Student: A single phenylalanine sits among the many leucines of this helical site, on a DUF1657 domain-containing protein from Cohnella. The target sequence is MGMPKVHEVEPQVVIMDGKMMNEPLATAGLSPGWLATELEKIGVTVDNVFLGQVDAYQQLYVDLYDDKLQVPAPQGKALLLANLKKLEADLELFAVSTKDKDAKAMYTRTSAALAQVISDLKPMLQG

The starting design, a 64-residue minibinder, is SSRASRIIIRLLERLGRYPLENEEEQELLRRIVRILADEAAGKISEEEAQERIREEIRKFYEAQ

The two are predicted to dock like this:
């Protein structure tokens, strides 16, 4: 149980809120060019990174904005389909969350009606 | 009824947190929520609600 070695170092925050942090990078012995290359390797852009950290071994760890995946974010028809599925899911959540039997039946019936619309329109909205 | 009014309020609150491209899409989703509330209240049948929702979505993309 000895003391850890002198290079047991806290991770350096090198990206915050989609921006590179030049001073922490320099403290880690790294450059913005290095960081840009590492982000390219994992297929993300810096503006999608909520928090980026490097450890003493120059391993990059990123935490992305959950609601802002730049390239795979659905747009147009795909976004509408995803939002219709969110409405359906919220109605199901309301159904399981209520004790009122009549309200539970109402949420369940309304969710099923929306689910049928989603099924009917999926080819149009996906294609 | 008050149950149907509750569904529209709850859904509109949730809708405000959805990722949306533009105001026209937000208005489309609000119209859909109102159709669902009408069905929940028994003002229209499930089949009529489904057809109205399908038509709103078709019109939205025909107008684009």
């Amino acid at each position: 149980m000895g003391m850890p070695k002198v290079h047991e170092v806290e991770p350096q925050v090198v990206i915050m809120d989609g921006k590179m942090m030049n001073e922490p990078l320099a403290t880690a012995g790294l450059s913005p060019g290095w960081l840009a290359t590492e982000l390219e390797k994992i297929g993300v852009t810096v503006d999608n990174v909520f928090l980026g950290q490097v450890d003493a071994y120059q391993q990059l760890y990123v935490d992305l904005y959950d609601d802002k995946l730049q390239v795979p974010a659905p747009q147009g028809k795909a976004l509408l389909l995803a939002n219709l599925k969110k409405l359906e899911a919220d109605l199901e959540l309301f159904a399981v969350s209520t004790k009122d039997k009549d309200a539970k039946a109402m949420y369940t019936r309304t969710s099923a009606a929306l689910a049928q619309v989603i099924s009917d329109l999926k080819p149009m909205l996906q294609g | 009824s008050s149950r149907a009014s509750r569904i529209i309020i709850r859904l509109l609150e949730r809708l405000g947190r959805y990722p949306l491209e533009n105001e026209e899409e937000q208005e489309l989703l609000r119209r859909i929520v109102r159709i669902l509330a009408d069905e929940a209240a028994g003002k229209i049948s499930e089949e009529e609600a489904q057809e109205r929702i399908r038509e709103e979505i078709r019109k939205f993309y025909e107008a684009q």

How do they meet?

Tutor: That phenylalanine, F94, lies against the binder's first helix. A binder loop and two more helices extend the interface over target residues such as L80, L87 and V117. All the structures and outcomes here are computed from models of the interface, not measured. Each round changes the baseline, meaning the best design so far.

Student: The first mutation is A4I. In helix 1, the binder's A4 only grazes the target's M106. What does isoleucine do?

Tutor: Predicted binding is much weaker. I4 does rest against M106, but the binder's A40 loses its hold on that methionine, and its E46 shifts from the target's R109 toward A113. The extra bulk may displace existing contacts.

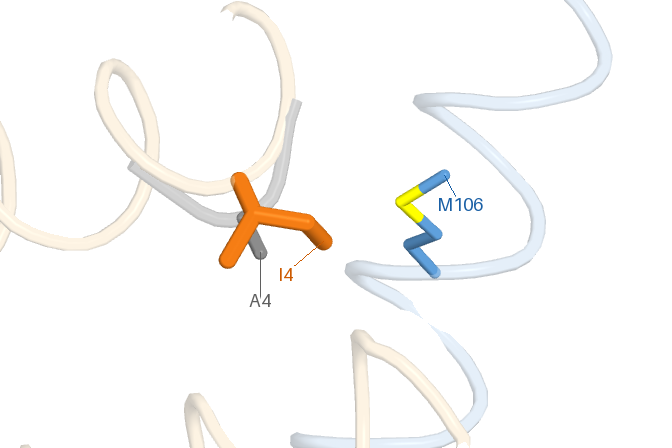
A4I beside the target's M106, with the old side chain gray, the new one orange and target residues blue. Here and below, any dashes link polar atoms that lie close in one sampled model; the discussion ignores those that don't recur across predictions.

Student: In helix 2, the binder's E25 leans on the target's L79. How about E25F?

Tutor: The calculation strongly disfavors it and cannot place the binder reliably. A ring beside a leucine sounds reasonable, but this spot may suit a flexible, polar side chain. Without a dependable structure, that is a guess.

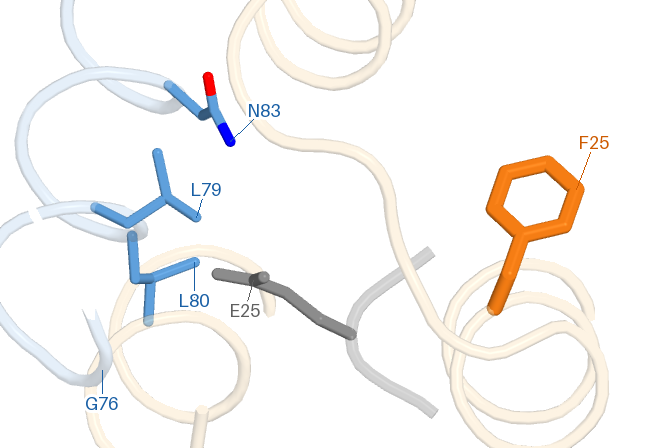
E25F laid onto the earlier pose, near the target's G76, L79, L80 and N83.

Student: R14, in binder helix 1, lies against the target's D90 and forms a salt bridge with it. What happens with R14Q?

Tutor: Computed binding goes down sharply, and no trustworthy pose emerges. Glutamine is shorter and neutral, so the lost charge pairing is a likely cause.

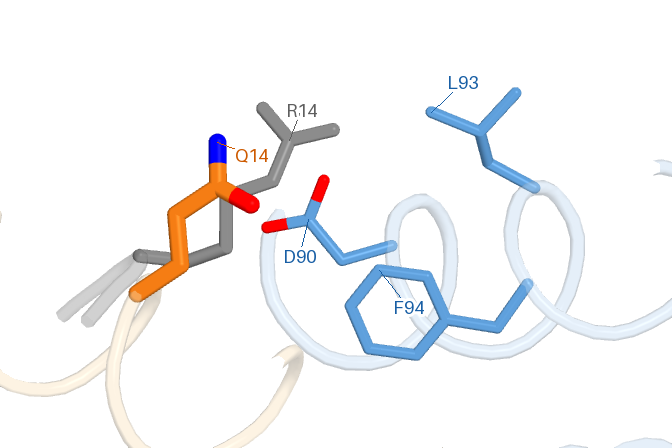
R14Q laid onto the earlier pose, near the target's D90, L93 and F94.

Student: E39I replaces a helix 2 glutamate that has a salt bridge to the target's R109 and a hydrogen bond to T110. How does it fare?

Tutor: It is inferior by the score. I39 merely brushes R109, T110 and A113, and the binder's neighboring contacts rearrange. Isoleucine can make neither polar bond and seems to offer little packing in return.

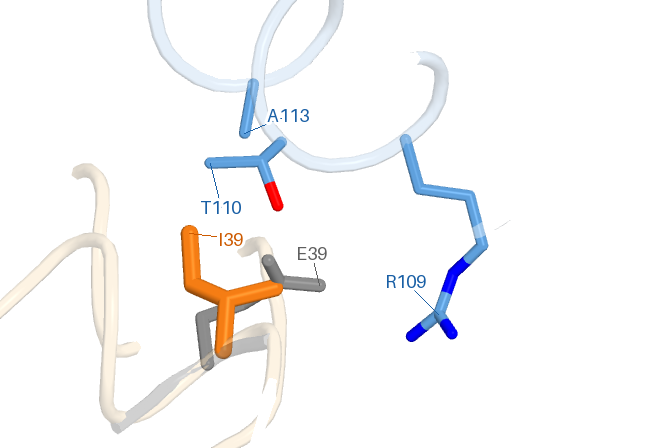
E39I with the target's R109, T110 and A113.

Student: Back in helix 1, I7 nestles against the target's L91, M106 and Y107. What about I7L?

Tutor: Predicted binding is stronger, and I7L enters the baseline. L7 touches the same residues, so the contacts alone don't explain the gain. Leucine branches farther from the backbone and generally suits helices better, which may ease the fit.

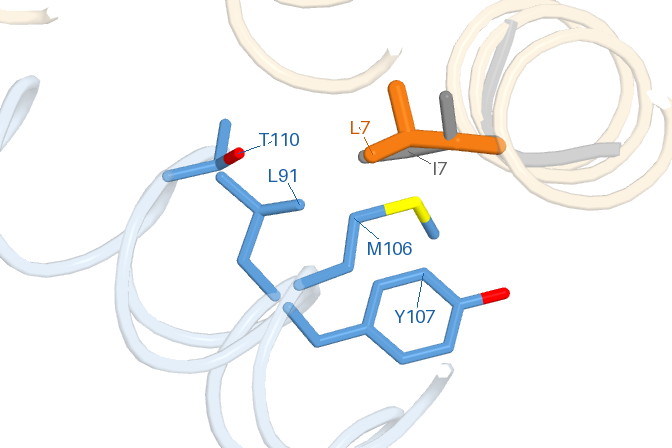
I7L among the target's L91, M106, Y107 and T110.

Student: The binder's L36, in helix 2, meets the target's T110 and L114. What follows from L36A?

Tutor: Computed binding drops steeply against the new baseline, and the binder's position becomes uncertain. Alanine probably leaves a gap where leucine supplies nonpolar contact.

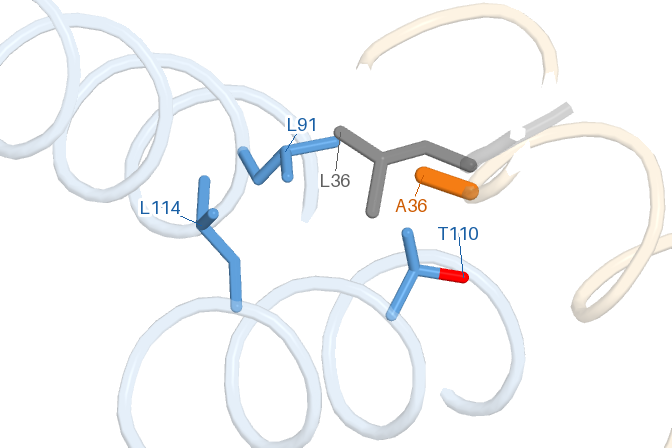
L36A laid onto the earlier pose, near the target's L91, T110 and L114.

Student: On the same helix, L28 rests on the target's L80. And L28Y?

Tutor: That is far inferior by the score, with no reliable arrangement of the complex. The leucine pairing may depend on a close match of shapes that a broad ring with a hydroxyl cannot reproduce.

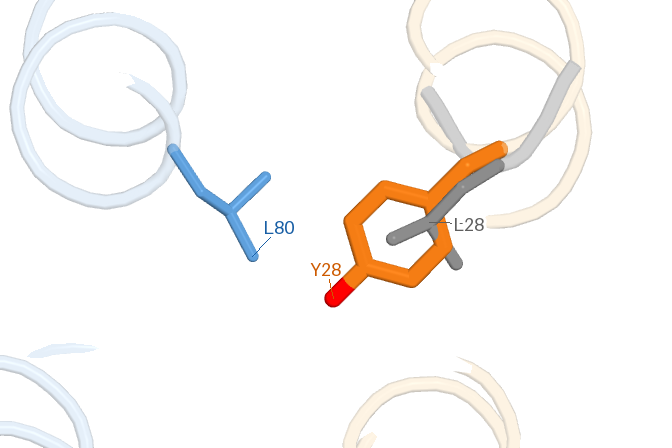
L28Y laid onto the earlier pose, beside the target's L80.

Student: In binder helix 3, E46 lies along the target's R109 and makes a salt bridge to it. What does E46A do?

Tutor: Predicted binding is about the same, so the baseline keeps E46. A46 just skims the target's A113, while the binder's E25 gains a hydrogen bond to the backbone of L80. The bridge appears dispensable, perhaps because E39 also pairs with R109.

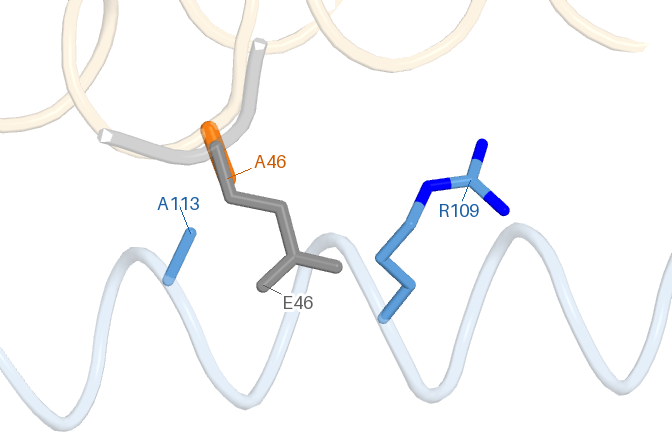
E46A with the target's R109 and A113.

Student: R54, also in helix 3, has a salt bridge to the target's D120 and touches L121. How does R54I compare?

Tutor: The two are roughly level by the score, and R54 stays. I54 keeps the L121 contact without the bridge. Nonpolar contact may be enough here, since a salt bridge often adds little where water competes for the charges.

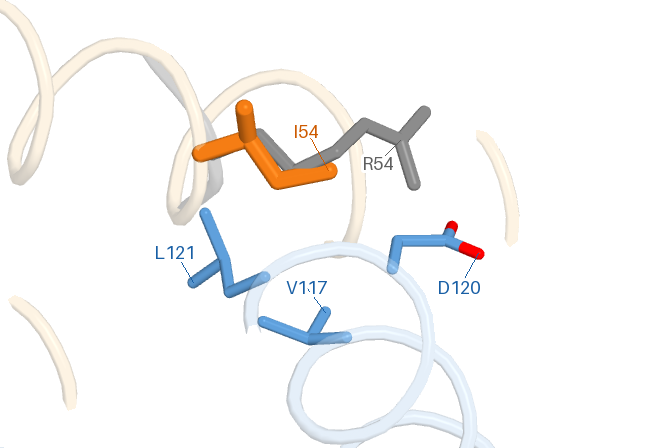
R54I with the target's V117, D120 and L121.

Student: The binder's loop residue P19 touches the target's L79 and K86, and its backbone hydrogen-bonds to N83. What comes of P19Y?

Tutor: It is heavily disfavored by the calculation, which finds no convincing placement. Proline restricts the backbone, so it plausibly holds this loop in shape, and with it the neighboring Y18 against the target.

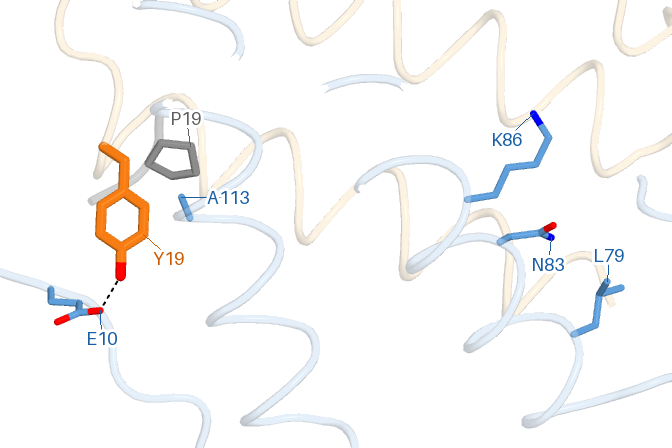
P19Y laid onto the earlier pose, with target residues including L79, N83 and K86.

Student: R10, in helix 1, lies on the target's F94 and hydrogen-bonds to Y107. What about R10V?

Tutor: Predicted binding is far weaker. V10 still touches F94, but the hydrogen bond is gone. The binder also loses R3's salt bridge to D102, L7's contact with M106 and L11's with F94. Arginine's reach and polar tip may help seat the whole helix.

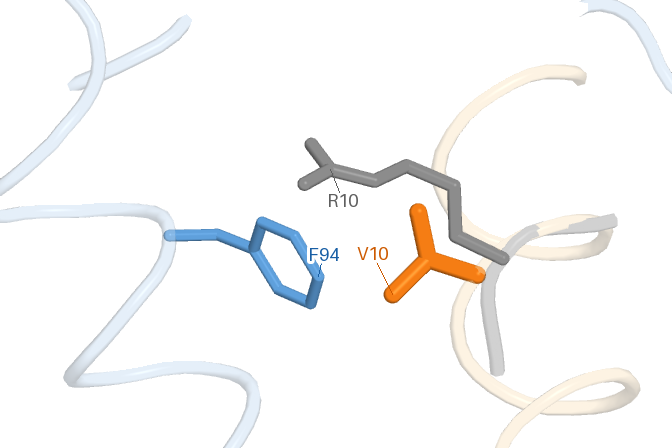
R10V beside the target's F94, with the old binder laid onto the new pose.

Student: L36R returns to the binder leucine that meets the target's T110 and L114. How does arginine fare there?

Tutor: Computed binding goes down a long way, and the binder adopts a different pose. R36 now lies by the target's N83, K86 and L87, hydrogen-bonding to N83 but close to K86's like charge. Together with L36A, this suggests the original spot needs a sizable, nonpolar side chain.

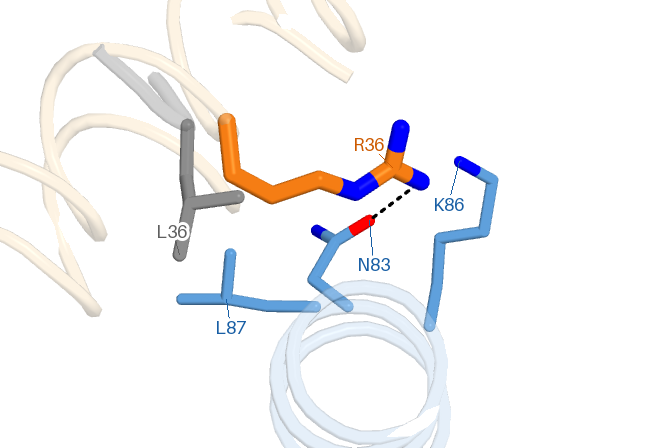
L36R with the target's N83, K86 and L87, the old binder laid onto the new pose.

Student: A40, in helix 2, touches the target's M106, and its backbone hydrogen-bonds to R109. What is the result of A40K?

Tutor: The variant is much inferior by the score and has no well-defined pose. Lysine may be too long for so close an approach, and it would bring positive charge near R109.

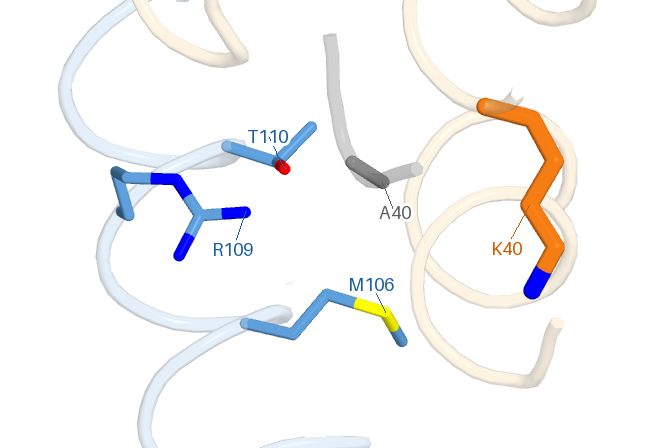
A40K laid onto the earlier pose, near the target's M106, R109 and T110.

Student: With A4V, we revisit the binder alanine that grazes the target's M106. What does valine do?

Tutor: Computed binding is essentially unchanged, and the baseline retains A4. V4 also makes only glancing contact with M106. Valine may fit where the larger isoleucine disturbs its neighbors, though it brings no apparent benefit.

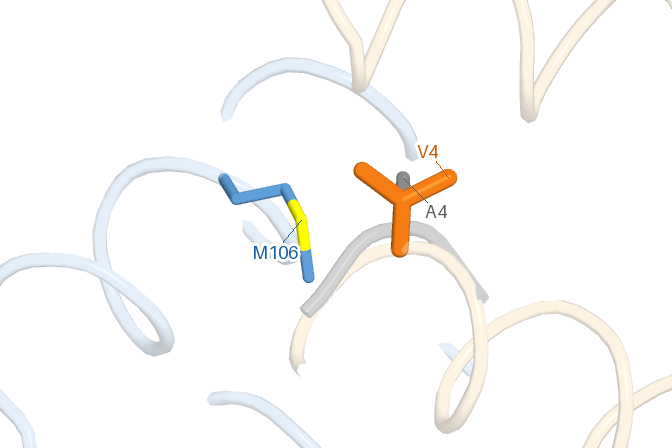
A4V beside the target's M106, with the old binder laid onto the new pose.

Student: In helix 3, the binder's F60 has no consistent contact with the target. What happens with F60W?

Tutor: The calculation favors it, so F60W joins I7L in the baseline. W60 reaches the target's G76, K77 and L80. The binder's I57 gains contact with L84, while its Y61 gives up L80. The larger ring system probably covers surface that phenylalanine cannot reach.

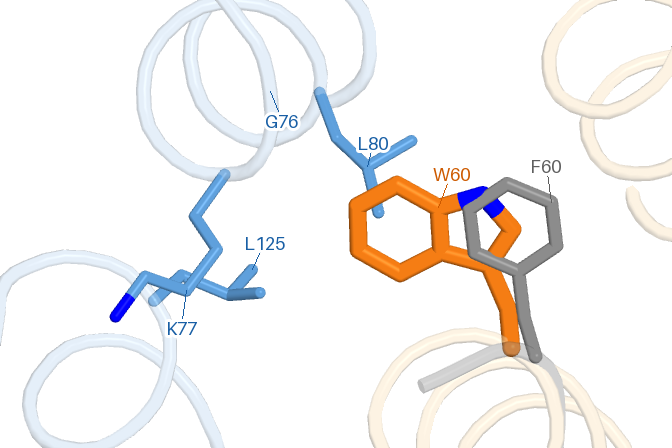
F60W with the target's G76, K77, L80 and L125, the old binder laid onto the new pose.

Student: L28A shortens the helix 2 leucine that rests on the target's L80. How does that turn out?

Tutor: Predicted binding is considerably weaker. A28 makes no stable contact, and the pose shifts: the binder's L7 trades L91 for F94, and A40 loses its backbone bond to R109. With both tyrosine and alanine faring badly, leucine's particular size and shape seem to position the binder.

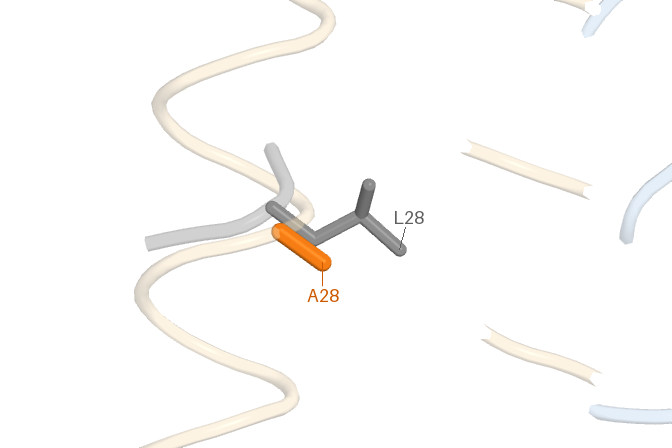
L28A, with the old binder laid onto the new pose and no target residue close enough to draw.

Student: The binder's Y61, in helix 3, touches the target's K77 and M124. What about Y61W?

Tutor: It is disfavored by the calculation. W61 keeps those contacts and adds L125, so the contacts don't account for the decline. A second tryptophan beside W60 might fit awkwardly.

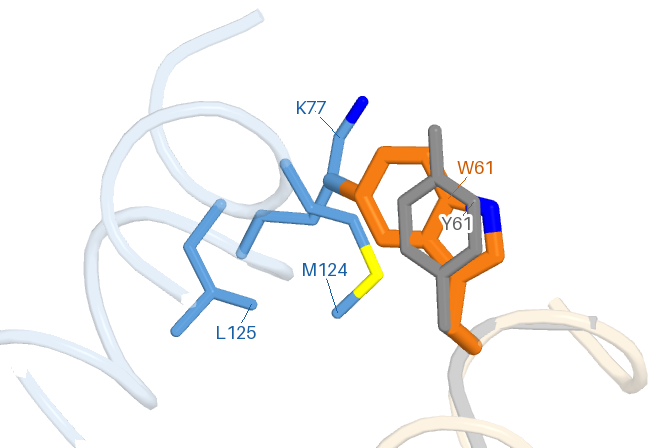
Y61W with the target's K77, M124 and L125.

Student: Which design comes out best overall?

Tutor: The one carrying I7L and F60W, which is far superior to the start by the score and has a confidently predicted interface. Its sequence is SSRASRLIIRLLERLGRYPLENEEEQELLRRIVRILADEAAGKISEEEAQERIREEIRKWYEAQ

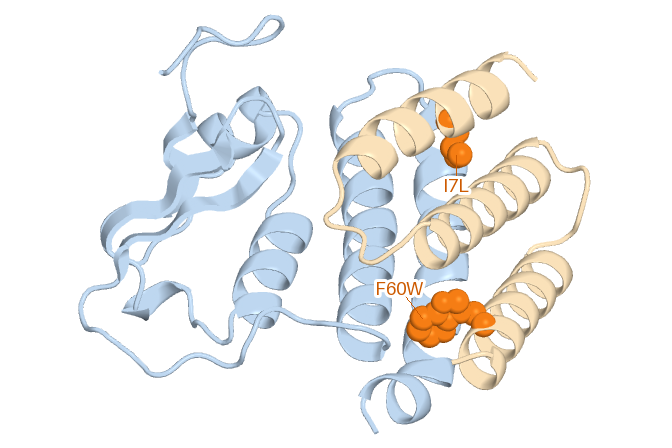
The final complex, with the target pale blue, the binder pale orange and the side chains that differ from the start as orange spheres.

Student: So what does this target want from a binder?

Tutor: The predictions favor well-fitted nonpolar side chains: leucine at binder position 7 against the target's L91, M106 and Y107, leucine at 28 against L80, leucine at 36 against T110 and L114, and tryptophan at 60 over G76, K77 and L80. They also favor keeping the polar links from the binder's R10 to Y107, R14 to D90, and E39 to R109 and T110, along with proline at loop position 19. The salt bridges from E46 and R54 appear individually optional.

They argue against shrinking the leucines at 28 and 36, putting positive charge at 36 or 40, and adding much bulk at 4. Phenylalanine at 25, tyrosine at 19 or 28, and tryptophan at 61 are disfavored too. In these models, a bigger side chain helps at 60, where it reaches new surface, and not where it replaces a residue already in contact.